# Side-chain preferences of a minibinder against Halobacteriales MutT

The surface that the binder covers on DNA mismatch repair protein MutT, from Halobacteriales, consists of strands with exposed aromatic side chains, an adjoining loop and a helix. The 63-residue minibinder meets it with its second and third helices and the loop between them. All structures and outcomes described here are computed predictions rather than measurements.

Target sequence: MARRPSPHSEPASERRHGSFRLRDGAKGLVTSASKVLLVRERHADGTPFWTLPGGGVHRHEDAAEGLRRELGEELNCRARVGRPVTEFWYAHDSLDDTVSVYTVFDCSVLSEPDADQREGIFECRWVDPDALPASTLPQVRHVCQQVADLSASTAGDD

Starting binder sequence: MSEELKKELQELAQSVKANGGEPTEEQEVLAAILLQKADKEGDPVPYATKEDMMAIVLEFLKQ

Predicted complex (target, then binder):
């Protein structure tokens, strides 16, 4: 007895408005001793840029779970993921008509980060938020200015 | 920034104002695209959130 194929189409909830796709992601504001952890990636044209570690959130995980997975994949690193502290919107060169909205979590590391070049992470670096590398994304510059302001405030007068 | 990008930002600002200042998701996405392009043209504007982006876009109504 032959069985008929099951012609179910997936009920896709597309997050498209017009010609673009809006994608959920998570990034870590990973701090230690008043420094911020940045990663170096490359645009589709090969030029470098610096951003926060993290990436897309899978459909069946929450944003914090996705961030822990991404830190393990990108940096071979365990981290404590704290509260969401901001968001940033990013237009992708390499993903046609896609903009990601990243939830940015406050984070600290539980092990030493080590960039995984197979994941497209060419370097990771602890940076002074007042002295960011060239080609740091504007969203990261904005977030790091807030960290620098807090660090100056908490450094105190001794 | 180029005059072409400035015109696109002004047009976006007018369309948001036409919605009563409440941007649609498509308008928020377009803002992200245009402001990131402005940064690449050497006109860096600090922003991270959609609220930051809209505040910047709406300044283009002052032309």
């Amino acid at each position: 007895m032959a069985r008929r194929p099951s012609p179910h189409s997936e009920p896709a909830s597309e997050r498209r408005h017009g010609s673009f796709r809006l994608r959920d992601g998570a990034k870590g504001l990973v701090t230690s001793a008043s420094k911020v952890l940045l990663v170096r990636e490359r645009h589709a044209d090969g030029t470098p840029f610096w951003t926060l570690p993290g990436g897309g959130v899978h459909r069946h995980e929450d944003a914090a779970e996705g961030l822990r997975r991404e830190l393990g994949e990108e940096l071979n690193c365990r981290a404590r993921v704290g509260r969401p502290v901001t968001e940033f919107w990013y237009a992708h060169d390499s993903l046609d008509d896609t903009v990601s909205v990243y939830t940015v979590f406050d984070c600290s590391v539980l092990s030493e980060p080590d960039a995984d070049q197979r994941e497209g992470i060419f370097e990771c670096r602890w940076v002074d938020p007042d002295a960011l590398p060239a080609s740091t994304l504007p969203q990261v510059r904005h977030v790091c200015q807030q960290v620098a302001d807090l660090s100056a405030s908490t450094a105190g007068d001794d | 920034m180029s005059e072409e990008l400035k015109k696109e930002l002004q047009e976006l600002a007018q369309s948001v104002k036409a919605n009563g200042g409440e941007p649609t998701e498509e308008q928020e996405v377009l803002a992200a695209i245009l402001l990131q392009k402005a940064d690449k043209e050497g006109d860096p504007v600090p922003y991270a959130t959609k609220e930051d982006m809209m505040a910047i876009v709406l300044e283009f109504l002052k032309q």

Each candidate is made from, and compared with, the best design so far, called the template. Residues belong to the binder unless attributed to the target.

## The connecting loop and the centre of helix 2

The first candidate makes the loop replacements Y47L and T49N, where Tyr47 rests on target Pro138 and Gln139, and Thr49 on target Glu87. According to the prediction, it binds much like the template, which is kept. Asn49 retains its partner, while the contact with target Pro138 and Ala48's backbone hydrogen bond to target Trp89 disappear without evident cost.

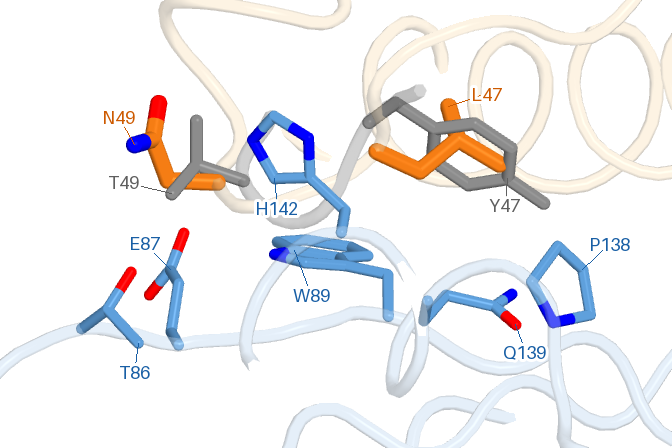
Y47L and T49N near target Glu87, Pro138 and Gln139, with old side chains gray, new ones orange and target residues blue. Each close-up shows one of several predicted models, with close polar atoms joined by dashes; the text counts only contacts that most of the models share.

V29I enlarges a helix 2 valine lying against target Phe20 and Val99, while Y47F removes the loop tyrosine's hydroxyl. Once both are made, the predicted interaction is strengthened, and this candidate becomes the template. Ile29 additionally reaches target His17 and Leu22, and Phe47 gains a backbone hydrogen bond to target Gln139. Either fuller packing or a better seated loop could be responsible.

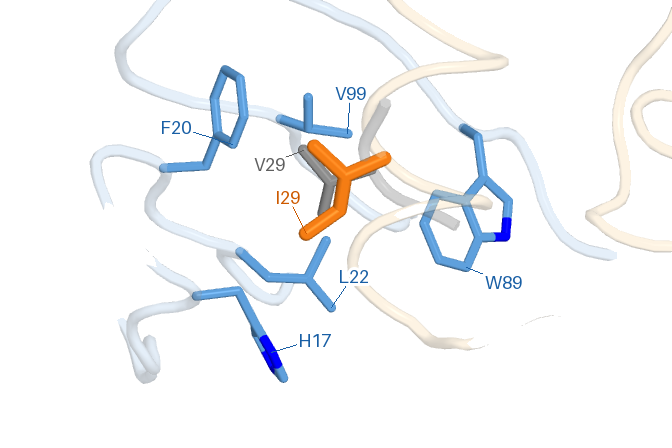
V29I among target His17, Phe20, Leu22 and Val99.

I29L reshapes that isoleucine, and K50R replaces a helix 3 lysine that touches target Trp89 and bonds through its backbone to target Glu87. The computed binding verdict is unfavorable. Arg50 keeps both contacts, whereas Leu29 trades target His17 and Leu22 for Trp89, suggesting that isoleucine's branching fits this patch better.

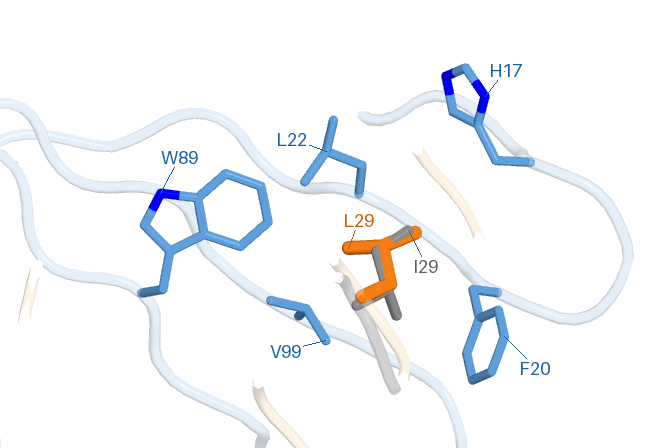
I29L with target His17, Phe20, Leu22 and Trp89.

F47Y restores the hydroxyl near target Pro138 and Gln139, and K50P puts proline at the link to target Glu87. As a result, predicted affinity is lost. Both positions give up their backbone hydrogen bonds. Proline has no amide hydrogen to donate, a plausible cause, though its effect is not isolated.

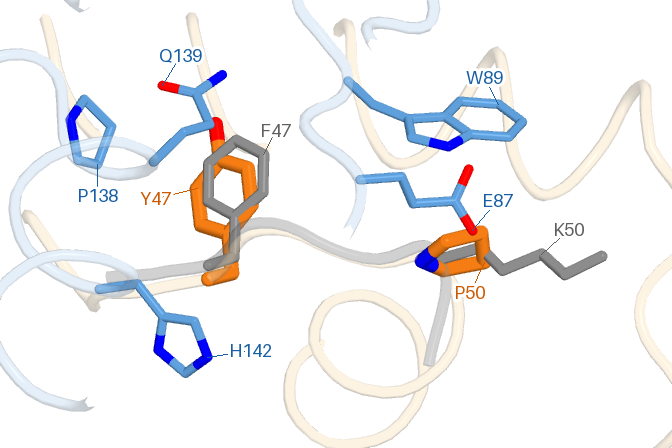
F47Y and K50P with target Glu87, Trp89, Pro138 and Gln139.

I29M alters the isoleucine on target Phe20 and Val99, while A48K replaces a loop alanine that touches target His142 and pairs with the backbone of target Trp89. The candidate is predicted to bind far worse than the template. No reliable placement emerges, so crowding by the long lysine is only a conjecture.

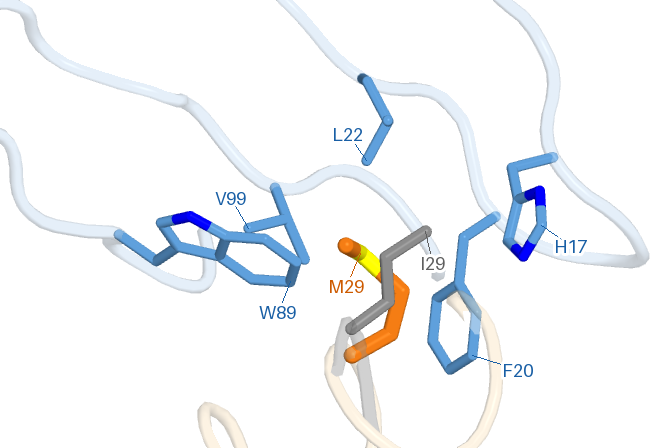
I29M among target His17, Phe20, Leu22 and Val99.

## Along the length of helix 2

D39Q neutralizes an aspartate that leans on target Pro138 and forms a salt bridge with target Arg141. Once it is made, the modelled interaction is greatly strengthened, and the replacement enters the template. Gln39 keeps the packing without the bridge, and Ala48 shifts from target His142 to Phe88. These contacts do not readily explain the gain, although a neutral amide may be easier to shield from water than a carboxylate.

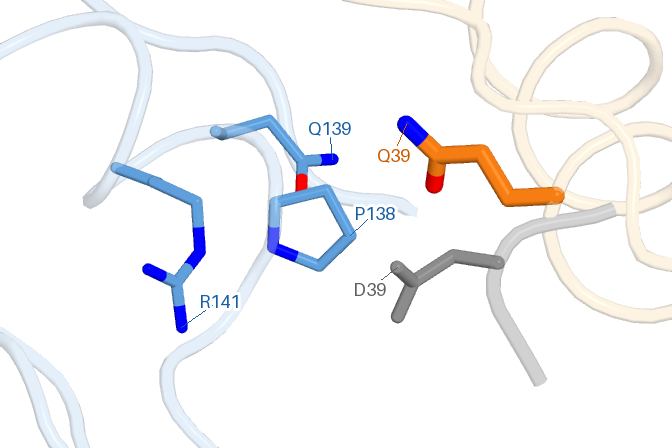
D39Q beside target Pro138, Gln139 and Arg141.

I29W and Q36Y place aromatic rings at the hydrophobic patch and at Gln36, which lies on target Tyr90 and Ala91 and hydrogen-bonds to the target's Ala91 backbone and Gln139. The predicted verdict is strongly unfavorable. The binder finds no dependable pose, perhaps because one or both rings are too bulky.

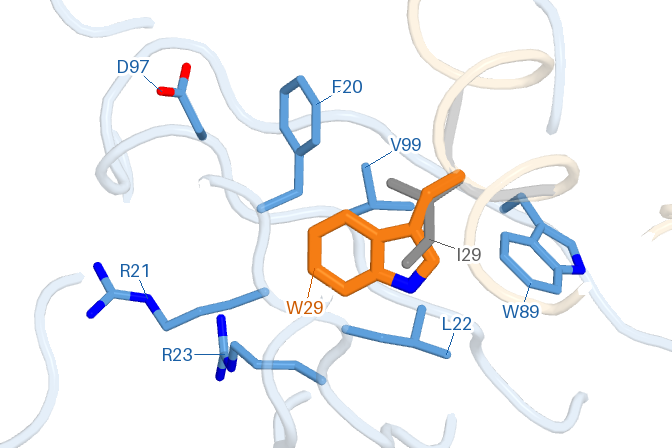
I29W, laid onto the earlier design's pose, near target Phe20, Leu22 and Val99.

E25L replaces a glutamate that forms a salt bridge with target Arg15, hydrogen-bonds to target His17 and touches target Leu22; A32G removes a methyl group from against target Trp89. As a result, much computed affinity is lost. Leu25 retains only target Leu22, and Gly32 merely grazes target Ala91. Lost polar bonds, thinner packing and a more flexible helix may all contribute.

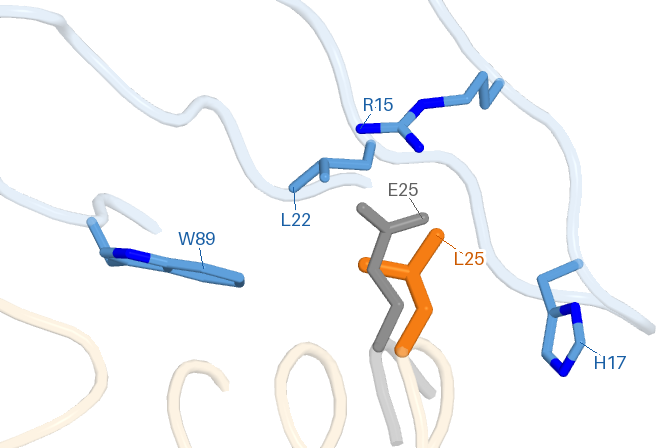
E25L with target Arg15, His17 and Leu22.

K40W replaces the lysine paired with target Asp93, and A48Y enlarges the alanine against target Phe88 and Trp89. According to the prediction, this candidate binds far worse. Its placement is uncertain, but tryptophan cannot form the salt bridge, and tyrosine may force the paired backbones apart.

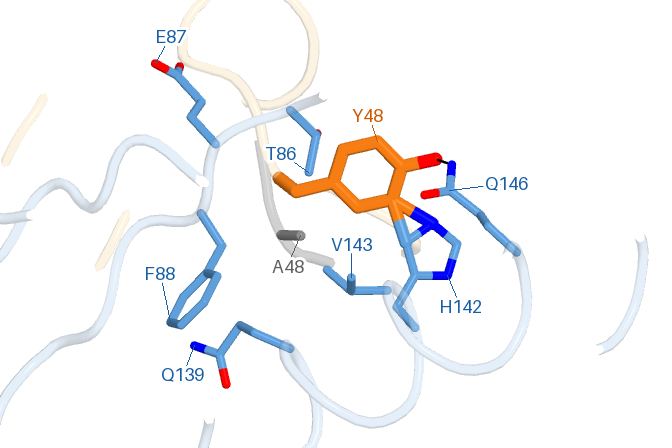
A48Y near target Phe88, Gln139, His142 and Val143.

E26D shortens a glutamate touching target His17, while I33N replaces an isoleucine on target Phe20 and Val99. Once they are made, the predicted interaction is severely undermined. Asp26 keeps its contact, but Asn33 only brushes the surface, which points to lost hydrophobic packing as the likelier cause.

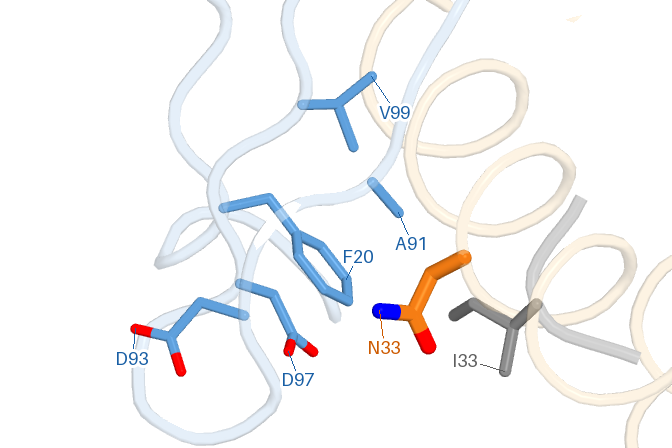
I33N with target Phe20, Ala91, Asp97 and Val99.

E28A trims a glutamate lying against target Trp89. The computed verdict is neutral, and the template stays. Ala28 still touches the ring, so neither charge nor length seems necessary here.

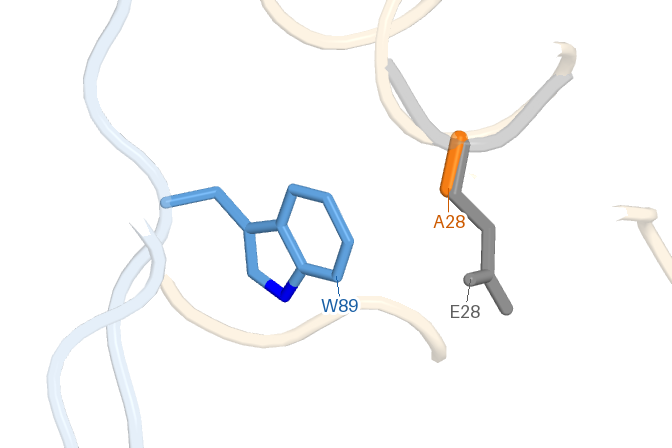
E28A beside target Trp89.

## The face toward the target helix

Q39R and F47A replace the residues resting on target Pro138 and Gln139, respectively. As a result, predicted affinity falls sharply. No trustworthy pose is available, leaving repulsion from target Arg141 and removal of the aromatic ring as possible explanations.

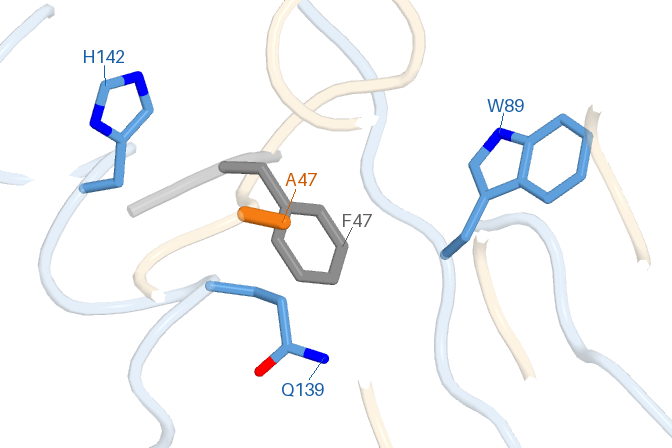
F47A near target Trp89, Gln139 and His142.

Q36H changes the glutamine linking target Ala91 and Gln139, and D52N changes a helix 3 aspartate that in this template hydrogen-bonds to target His142. The pair is predicted to bind far worse. The complex cannot be modelled with confidence; histidine may miss glutamine's bonding geometry, or position 52 may prefer an acid.

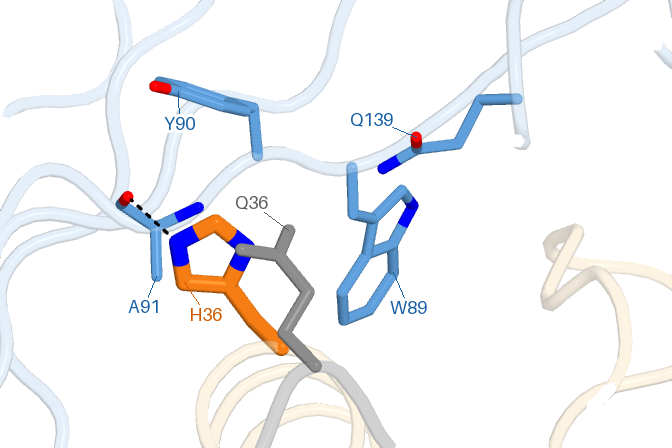
Q36H with target Tyr90, Ala91 and Gln139.

F47I and D52P alter the contacts with target Gln139 and His142, respectively. Once both are made, the modelled interaction is greatly weakened. The binder shifts, Ile47 and Pro52 scarcely reach the target, and Glu25 and Ile29 leave target Leu22. Loss of the ring, or distortion of helix 3 by proline, could account for the movement.

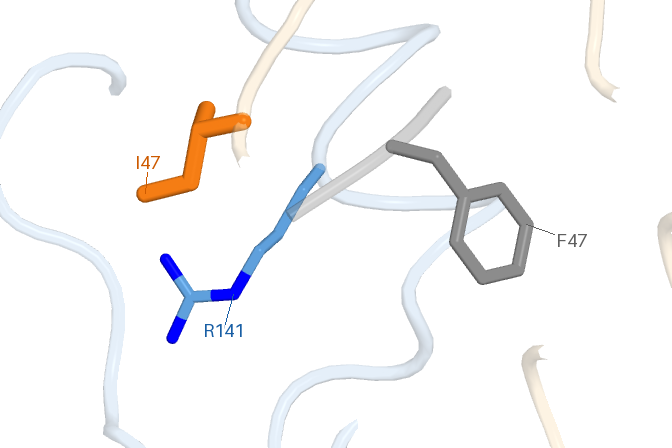
F47I near target Arg141, with the old binder laid onto the new pose.

T49K puts lysine where threonine touches target Glu87, and D52L puts leucine at the hydrogen bond to target His142. The predicted binding verdict is strongly unfavorable. With no credible pose, the cause remains open, although leucine's side chain cannot make that bond.

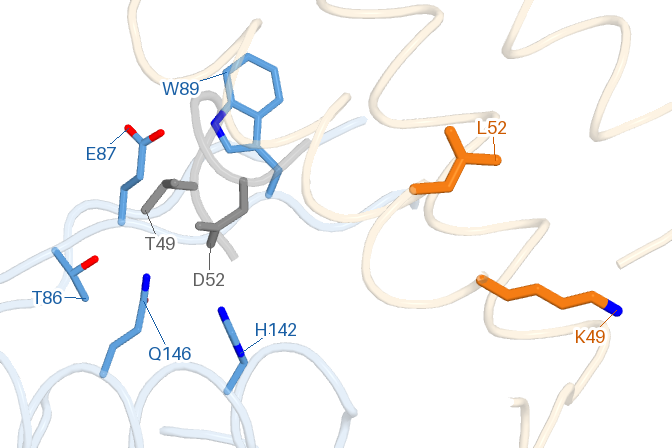
T49K and D52L, laid onto the earlier design's pose, near target Glu87, His142 and Gln146.

Q10K changes a helix 1 residue without stable target contact, while D52E lengthens the acid bonded to target His142. As a result, predicted affinity is gained, and both replacements join the template. Glu52 hydrogen-bonds to target His142 and Gln146, and Glu26 picks up target Phe20. Since Lys10 finds no lasting partner, glutamate's longer reach is the likelier reason, though it is not tested alone.

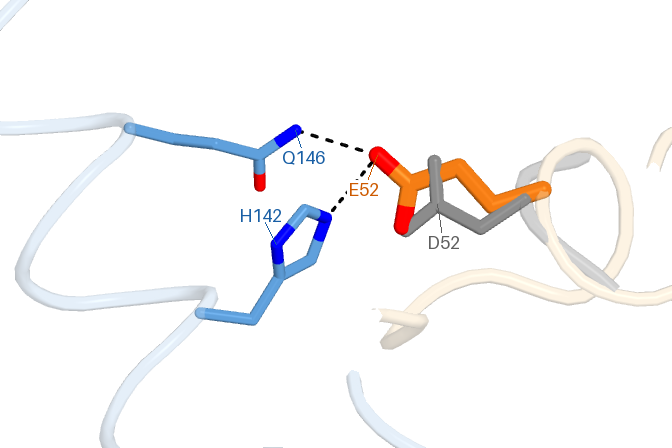
D52E with target His142 and Gln146.

## The periphery and the central strand

E41Q in helix 2 and M54F in helix 3 replace residues with no consistent target contact. According to the prediction, binding is essentially unchanged, and neither is carried forward. The new side chains also lack steady partners, which probably explains the indifference.

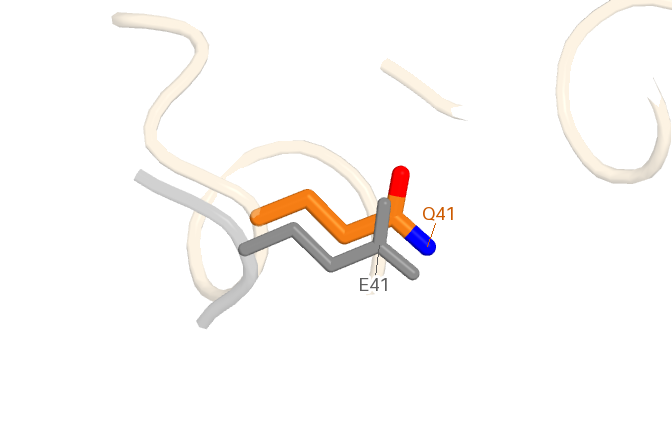
E41Q, with no target residue close enough to be drawn.

Q36T shortens the glutamine bonded to target Ala91 and Gln139, and M53L replaces a helix 3 methionine on target Trp89. Once they are made, the computed interaction is severely undermined. Leu53 keeps its contact, whereas Thr36 loses both hydrogen bonds and touches only target Ala91. Threonine seems too short to link the target's strand and helix.

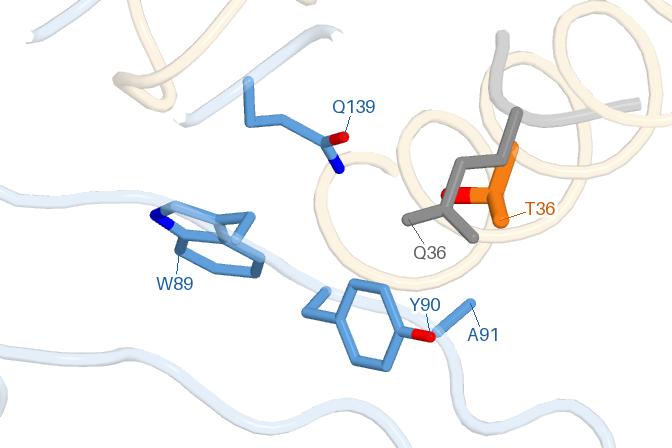
Q36T with target Trp89, Tyr90, Ala91 and Gln139.

## The interface as a whole

The best design carries Q10K, V29I, D39Q, Y47F and D52E. It has a confidently modelled interface and is predicted to bind far better than the starting design.

Final binder sequence: MSEELKKELKELAQSVKANGGEPTEEQEILAAILLQKAQKEGDPVPFATKEEMMAIVLEFLKQ

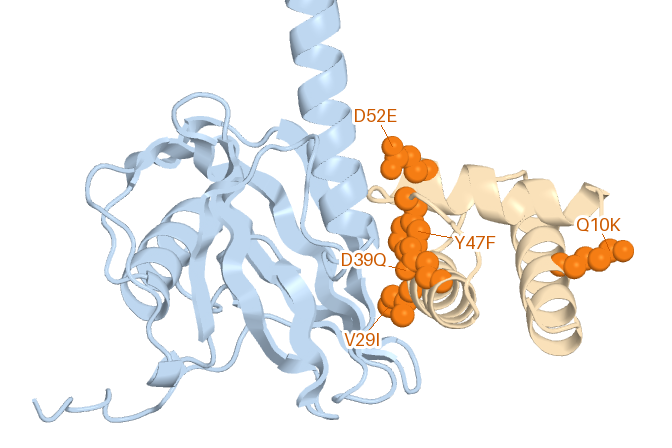
The final complex, with the target pale blue, the binder pale orange and side chains that differ from the start as orange spheres.

The predictions favor isoleucines at binder positions 29 and 33 over target Phe20 and Val99, and small alanines at 32 and 48 beside target Trp89. Around this packing they favor polar groups of suitable reach: Glu25 toward target Arg15 and His17, Gln36 between target Ala91 and Gln139, Lys40 toward target Asp93, and Glu52 toward target His142 and Gln146. Phenylalanine suits position 47, and position 28 tolerates alanine. The best isolated preference is glutamine over aspartate at 39; most others are inferred from paired replacements.

With that qualification, the predictions argue against bulky residues at 48, proline at 50 or 52, a polar side chain at 33, leucine, methionine or tryptophan at 29, and exchanging Gln36 for a shorter or aromatic residue.